Scientist: The target is the bacterial flagellar biosynthesis regulatory protein FlaF: MPANPLDAYQEVEKATLTGRELEASVLMRAAMRLAELRNNWDAPGRESELDDALRYNQRIWTVFQAELLDEENPLPEEIKRNLISLSAFVDRRTFDVMAFPDADKLDILISINKNIAAGLRGEAA

The starting nanobody, numbered sequentially along its chain, is: QVQLVETGGGLVQPGGSLRLSCTASGFTISNRLMTWYRQAPGKQRELVAVINSSGSATNYTDSVRGRFTISRDNTKNMVYLQMNSLKPEDTAVYYCNVVLLSSWGQGTQVTVSS

The two are predicted to dock like this:
Amino acid sequence: MPANPLDAYQEVEKATLTGRELEASVLMRAAMRLAELRNNWDAPGRESELDDALRYNQRIWTVFQAELLDEENPLPEEIKRNLISLSAFVDRRTFDVMAFPDADKLDILISINKNIAAGLRGEAA
Amino acid sequence: QVQLVETGGGLVQPGGSLRLSCTASGFTISNRLMTWYRQAPGKQRELVAVINSSGSATNYTDSVRGRFTISRDNTKNMVYLQMNSLKPEDTAVYYCNVVLLSSWGQGTQVTVSS
Repeated sequence: MPANPLDAYQEVEKATLTGRELEASVLMRAAMRLAELRNNWDAPGRESELDDALRYNQRIWTVFQAELLDEENPLPEEIKRNLISLSAFVDRRTFDVMAFPDADKLDILISINKNIAAGLRGEAA
Repeated sequence: QVQLVETGGGLVQPGGSLRLSCTASGFTISNRLMTWYRQAPGKQRELVAVINSSGSATNYTDSVRGRFTISRDNTKNMVYLQMNSLKPEDTAVYYCNVVLLSSWGQGTQVTVSS
């Protein structure tokens, strides 16, 4: 039985908000892992955990990119394009940190994830 | 109500410099990641530079790295792009934005030619 058109709009809005919360949560989790490394740069196991944390963030952004390219994604097209452009900056910085590790280089990655997560939740940064 | 106004563009010779300014109104930039984009004739808009909320961390597209510097003044609600060693391929309309904002200002034209 087809839903009331208003009900259909409400269900799409609800699903969109739920999806954004999941995306925001994983972005924040990745940011926190990088921040821990940033704040404990000389701790034992830093090289291995840095590699794991960077790869984790890469996987999140790869999934996020695929969702942004999906025509059925309800985000405005301009926002999708902006986020895809930003993902390229994330990829370039991730490669740079892997090749030439430096704690300061993590700061922009952490900031990008936190800012986008806050925006997806409708919060100020 | 939310508005971003870009200024400081102009005509300049190769090797020259320009300083672009972006004034935000209707919201504060102090908690936000800020960006500069550019759009050359017949091309898609491309992200040029990004700066975090405090100004302590930045990144740039490869073609401008070392020549352009993004900065911000949160007390004036402004973002800047210092553009040095300008090249003809830098010719574009330049826009500032917030990544999750779907509307754009008019931009400021930068033209680099001899």

Colleague: All the structures and binding effects here come from computation, not measurement.

Scientist: Tell me if I29F+N59G in the nanobody compromises binding.

Colleague: It doesn't; predicted binding is much stronger, so this becomes the working design. In CDR2, Asn59 packs on the target's Phe89 and hydrogen-bonds to its Arg93, whereas Gly59 only grazes them. Position 29 in CDR1 has no steady contact either way. Removing a side chain may let the nanobody settle better, but neither mutation is tested alone.

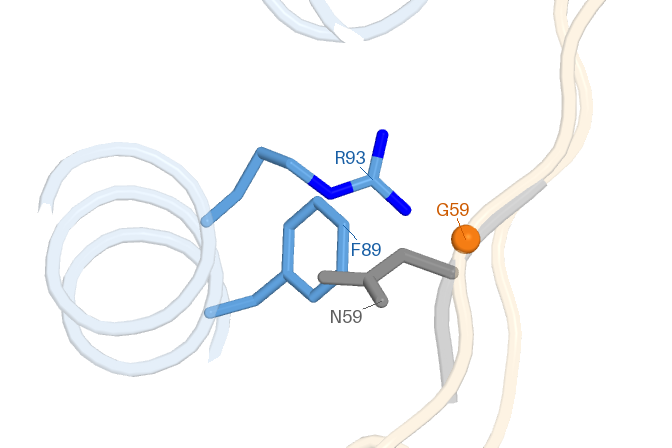
N59G beside the target's Phe89 and Arg93, with the old side chain gray, the new one orange and target residues blue. Each close-up shows one of several predicted models, with close polar atoms joined by dashes; only those that persist from model to model count as bonds in the text.

Scientist: Does N31Q+T58D weaken or strengthen binding?

Colleague: Neither; predicted binding is about steady, and the working design stays. Position 31 in CDR1 only brushes the target's Asn115, and as glutamine also Ala125. Asp58 in CDR2, like threonine, hardly reaches the target's Arg93 and forms no salt bridge.

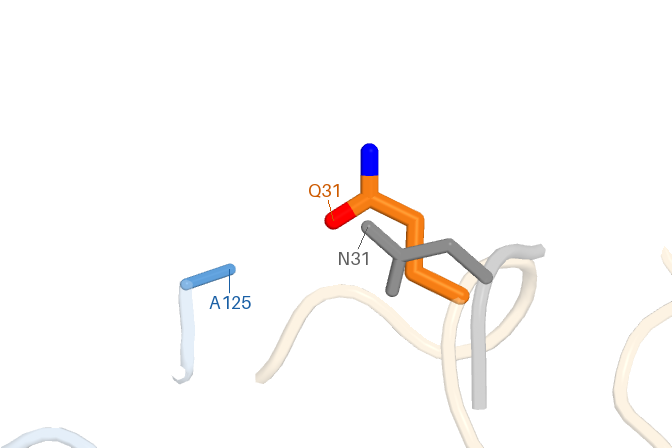
N31Q near the target's Ala125.

Scientist: Is S53P+L100F harmful or helpful to the complex?

Colleague: Helpful, by prediction, and both mutations are kept. In CDR3, Leu100 packs on the target's Leu83, Ile116 and Gly119. Phe100 retains those and adds Tyr9, Ile79 and Leu120, so its ring plausibly fills this hydrophobic patch better. Pro53 merely skims the target's Asn115, though it could contribute by stiffening CDR2.

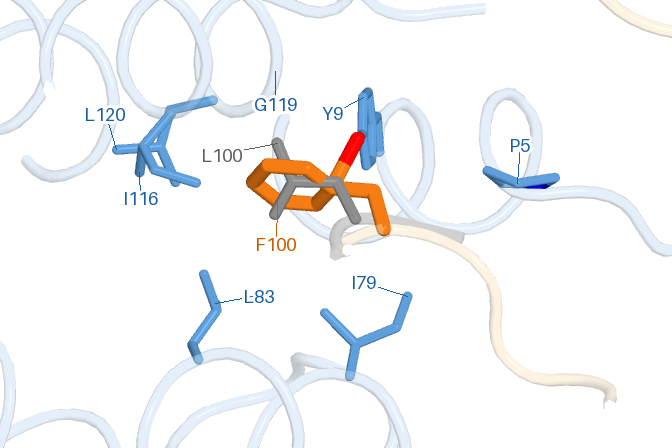
L100F among the target's Tyr9, Ile79, Leu83, Ile116, Gly119 and Leu120.

Scientist: Tell me if N52W+F100T compromises binding.

Colleague: Yes, severely in the prediction, so it is dropped. No reliable pose emerges. Tryptophan replaces CDR2's Asn52, which hydrogen-bonds to the target's Ser111, and threonine replaces the well-packed ring at 100. Crowding or lost hydrophobic contact could be responsible.

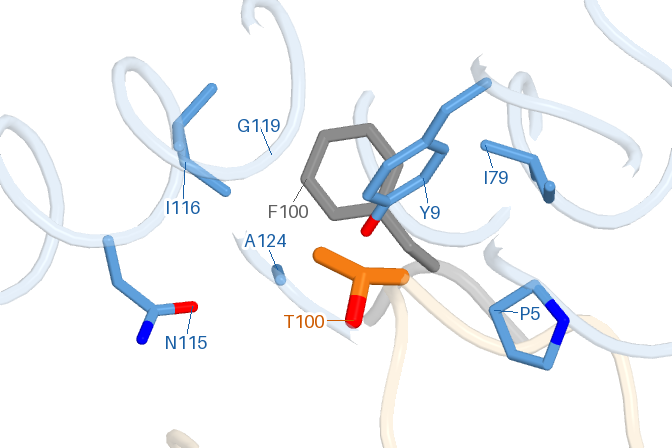
F100T laid onto the earlier design's pose, near the target's Tyr9, Ile79, Ile116 and Gly119.

Scientist: Does V99I+F100V weaken or strengthen binding?

Colleague: It weakens predicted binding greatly and is discarded. Val99 in CDR3 makes a backbone hydrogen bond to the target's Asn82 and packs on Leu83, Leu86 and Ile116; Ile99 keeps only Leu86. Val100 reaches just the target's Ile116 and Gly119, suggesting it is too short to cover the patch.

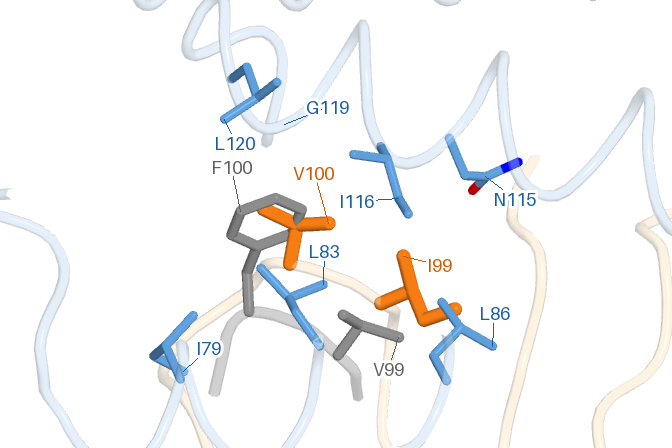
V99I+F100V with the target's Ile79, Leu83, Leu86, Ile116, Gly119 and Leu120.

Scientist: Is F100Y+S102A harmful or helpful?

Colleague: Harmful in the model, so the working design stands. Ala102 in CDR3 packs on the target's Ile79 as serine does, but Tyr100 retains only the target's Gly119. Its hydroxyl may be unwelcome among those nonpolar side chains.

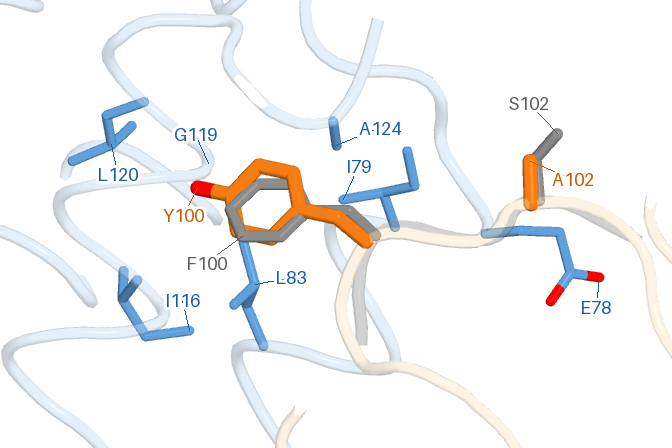
F100Y+S102A near the target's Ile79, Leu83, Ile116, Gly119 and Leu120.

Scientist: Tell me if N52S+L101N compromises binding.

Colleague: No, it strengthens predicted binding and becomes the working design. Ser52 gives up the hydrogen bond to the target's Ser111. In CDR3, Asn101 loses leucine's packing on the target's Pro5 and backbone bond to Asn82, and neighbouring Val99 loses contacts too. Framework residues Tyr37 and Trp104 gain packing on the target's Asn82 and Glu78, respectively, but the contacts don't readily explain the improvement.

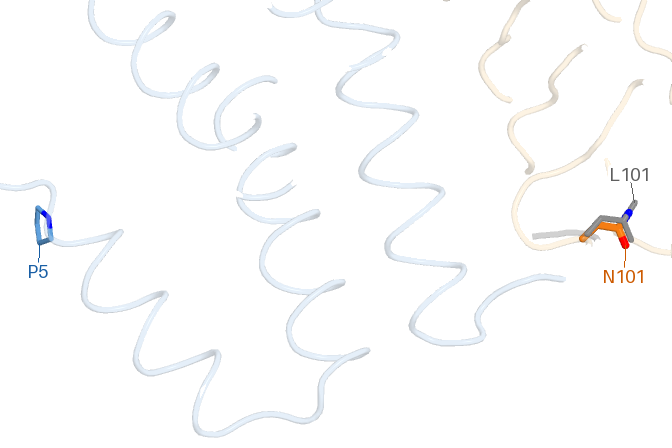
L101N near the target's Pro5.

Scientist: Does L33W+S102F weaken or strengthen binding?

Colleague: It weakens predicted binding sharply, leaving no trustworthy pose, and is dropped. Leu33 in CDR1 rests on the target's Ile112 and Asn115, and Ser102 on its Ile79. A large ring may not fit at one or both sites.

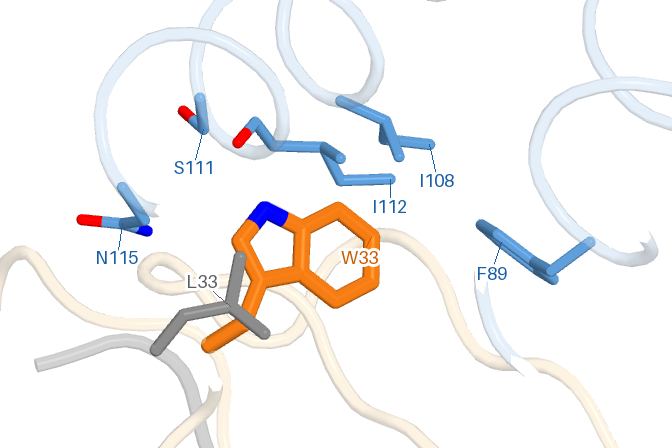
L33W near the target's Ile108, Ser111, Ile112 and Asn115.

Scientist: Is G59Y+S102Y harmful or helpful?

Colleague: Very harmful, as computed, so neither is kept. Tyr59 packs on the target's Phe89, Arg92 and Arg93, well beyond glycine's reach, and Tyr102 adds the target's Pro76 and Glu78 to Ile79. Yet the nanobody's Tyr37 loses its hydrogen bond to the target's Asn82 backbone. The added bulk may disturb how the framework sits.

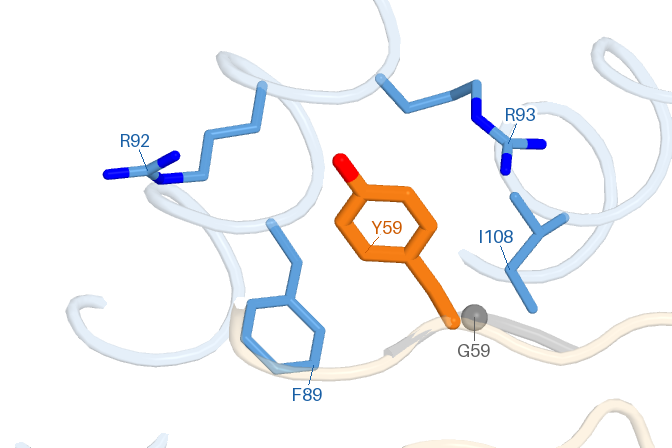
G59Y beside the target's Phe89, Arg92 and Arg93.

Scientist: Tell me if A57L+S102N compromises binding.

Colleague: Yes, predicted binding falls steeply, with no dependable pose, and the pair is discarded. Ala57 in CDR2 lies against the target's Asp107 and Ile108, and Ser102 against its Ile79. Both replacements are larger, so space may be tight.

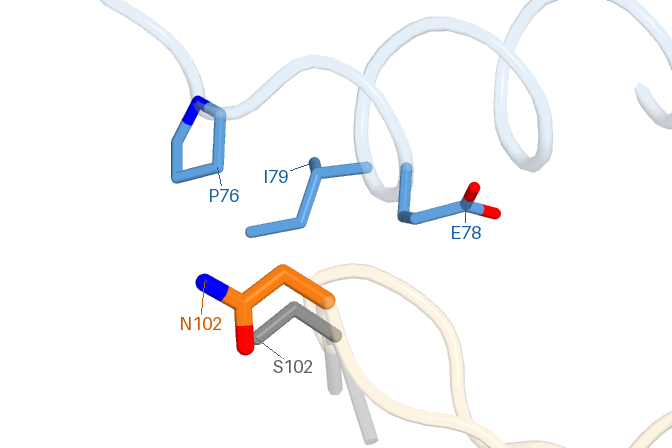
S102N near the target's Pro76, Glu78 and Ile79.

Scientist: Does G59W+F100L weaken or strengthen binding?

Colleague: It weakens predicted binding drastically, and the working design stays. The model finds no convincing pose. Leucine at 100 supports a complex in earlier designs, so I suspect tryptophan crowding the target's Phe89 and Arg93 more, although losing the ring at 100 may contribute.

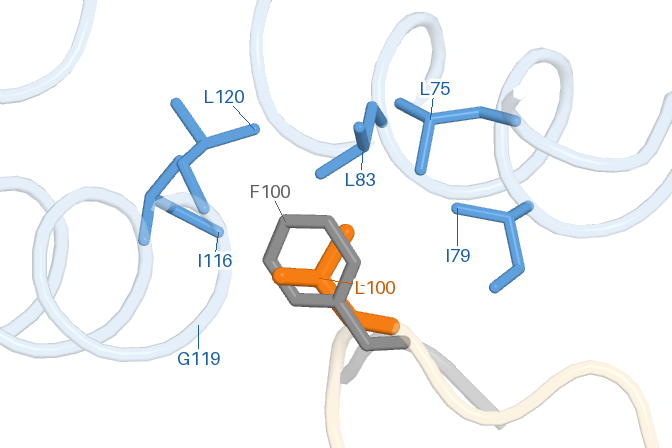
F100L among the target's Ile79, Leu83, Ile116, Gly119 and Leu120.

Scientist: Is N31V+I51T harmful or helpful?

Colleague: Neither; it is predicted to be roughly neutral and isn't adopted. Val31 gains a backbone hydrogen bond to the target's Asn115, which needs no particular side chain. Thr51 in CDR2, like isoleucine, only grazes the target's Ile108.

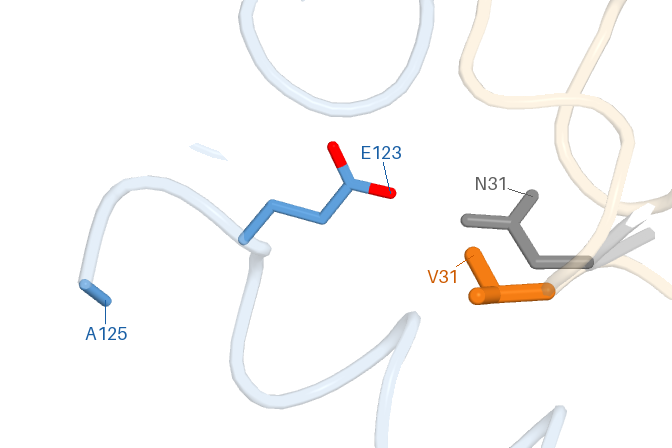
N31V near the target's Glu123 and Ala125.

Scientist: Tell me if F27W+N101Y compromises binding.

Colleague: Yes, predicted binding weakens, so it is set aside. Position 27 in CDR1 makes no steady contact either way, and Tyr101, like asparagine, only brushes the target's Ile79 and Asn82. Elsewhere, the nanobody's Val99 regains contacts while its Arg32 and Trp104 lose packing. The cause is unclear.

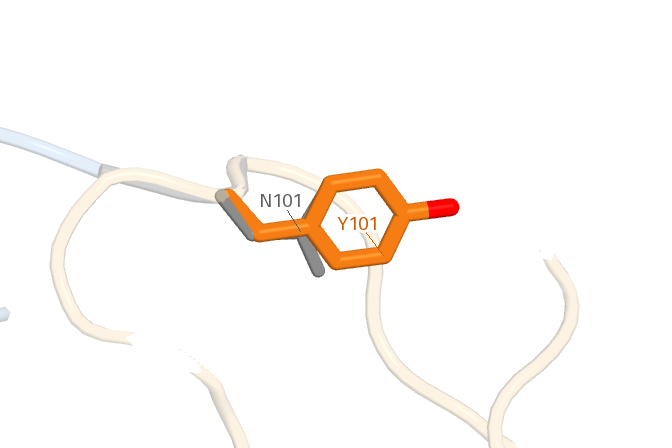
N101Y, with no target residue close enough to be drawn.

Scientist: Does S52N+V99H weaken or strengthen binding?

Colleague: It weakens predicted binding markedly and is dropped. Asn52 restores the hydrogen bond to the target's Ser111, and His99 still touches its Ile116. But the pose shifts, and framework residues Tyr37, Leu47 and Trp104 all lose contacts. Since earlier designs accommodate Asn52, the bulkier, more polar histidine is the likelier cause.

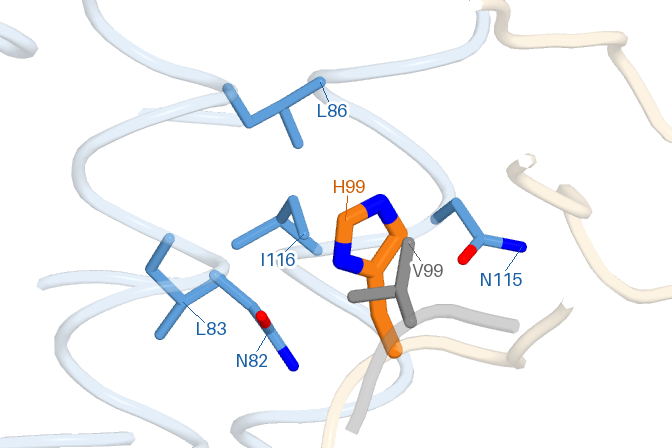
V99H near the target's Asn82, Leu83, Leu86 and Ile116.

Scientist: Is S52P+G59H harmful or helpful?

Colleague: Very harmful in the prediction, so neither carries forward. Pro52 packs on the target's Ile108, which serine only skims. His59 packs on the target's Phe89, Arg92 and Arg93 and hydrogen-bonds to Arg93. As with Tyr59, though, the nanobody's Tyr37 loses its bond to the target's Asn82. Bulk at 59 may be responsible, or proline may distort CDR2.

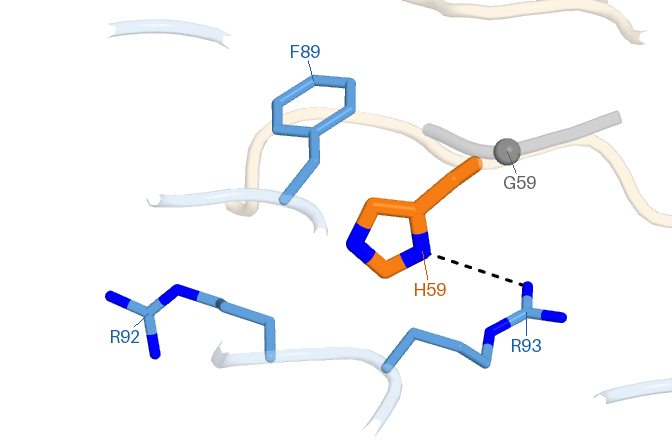
G59H beside the target's Phe89, Arg92 and Arg93.

Scientist: Tell me if A57S+F100N compromises binding.

Colleague: Yes, predicted binding is far weaker, and the working design stays. Ser57 preserves alanine's contacts with the target's Asp107 and Ile108. Asn100 keeps only the target's Gly119, losing Ile79, Leu83, Ile116 and Leu120, so a polar amide on that hydrophobic patch is the likely problem.

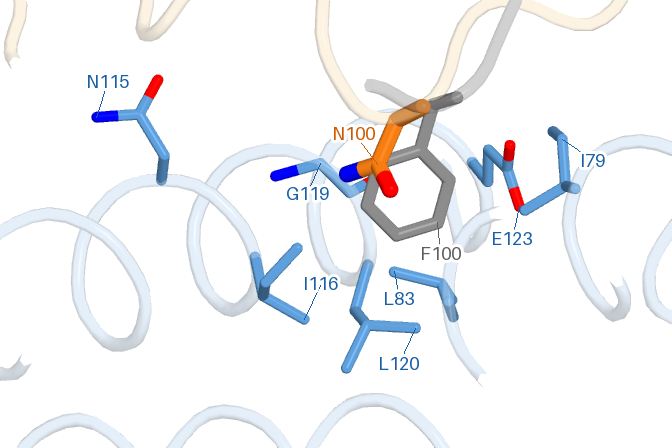
F100N among the target's Ile79, Leu83, Ile116, Gly119 and Leu120.

Scientist: Which design is best overall?

Colleague: The one from the seventh step, carrying I29F+N52S+S53P+N59G+L100F+L101N. It has a confidently modelled interface and is predicted to bind far better than the start: QVQLVETGGGLVQPGGSLRLSCTASGFTFSNRLMTWYRQAPGKQRELVAVISPSGSATGYTDSVRGRFTISRDNTKNMVYLQMNSLKPEDTAVYYCNVVFNSSWGQGTQVTVSS

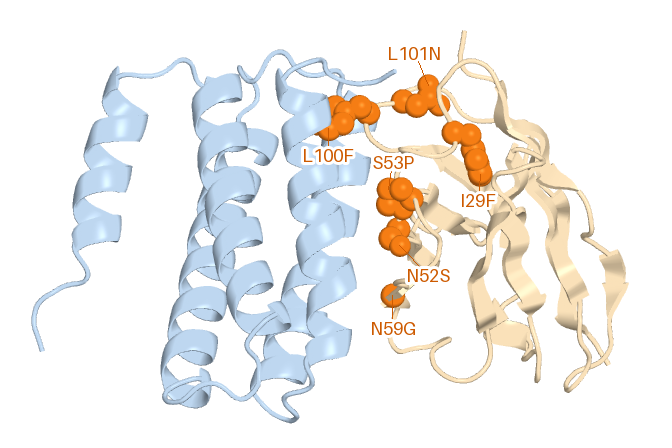
The final complex, with the target pale blue, the nanobody pale orange and side chains that differ from the start as orange spheres.

Scientist: What does this target want from a binder?

Colleague: The predictions favor hydrophobic coverage of its helices, especially the nanobody's Phe100 against the target's Ile79, Leu83, Ile116, Gly119 and Leu120. Compact nonpolar side chains carry much of the rest: Val99 on the target's Ile116, Leu33 on its Ile112, and Leu47 and Val50 on its Phe89. The framework supplies polar anchors, with Tyr37 bonding to the target's Asn82 backbone, and Arg45 and Trp104 engaging its Glu78.

They also favor small residues at nanobody positions 52, 57, 59 and 102, while 31, 51 and 58 appear tolerant. They disfavor shorter or polar replacements for Phe100, larger residues at 33 or 99, and rings at 59 or 102, even when these add contacts. Because every step pairs mutations, these individual preferences remain inferences.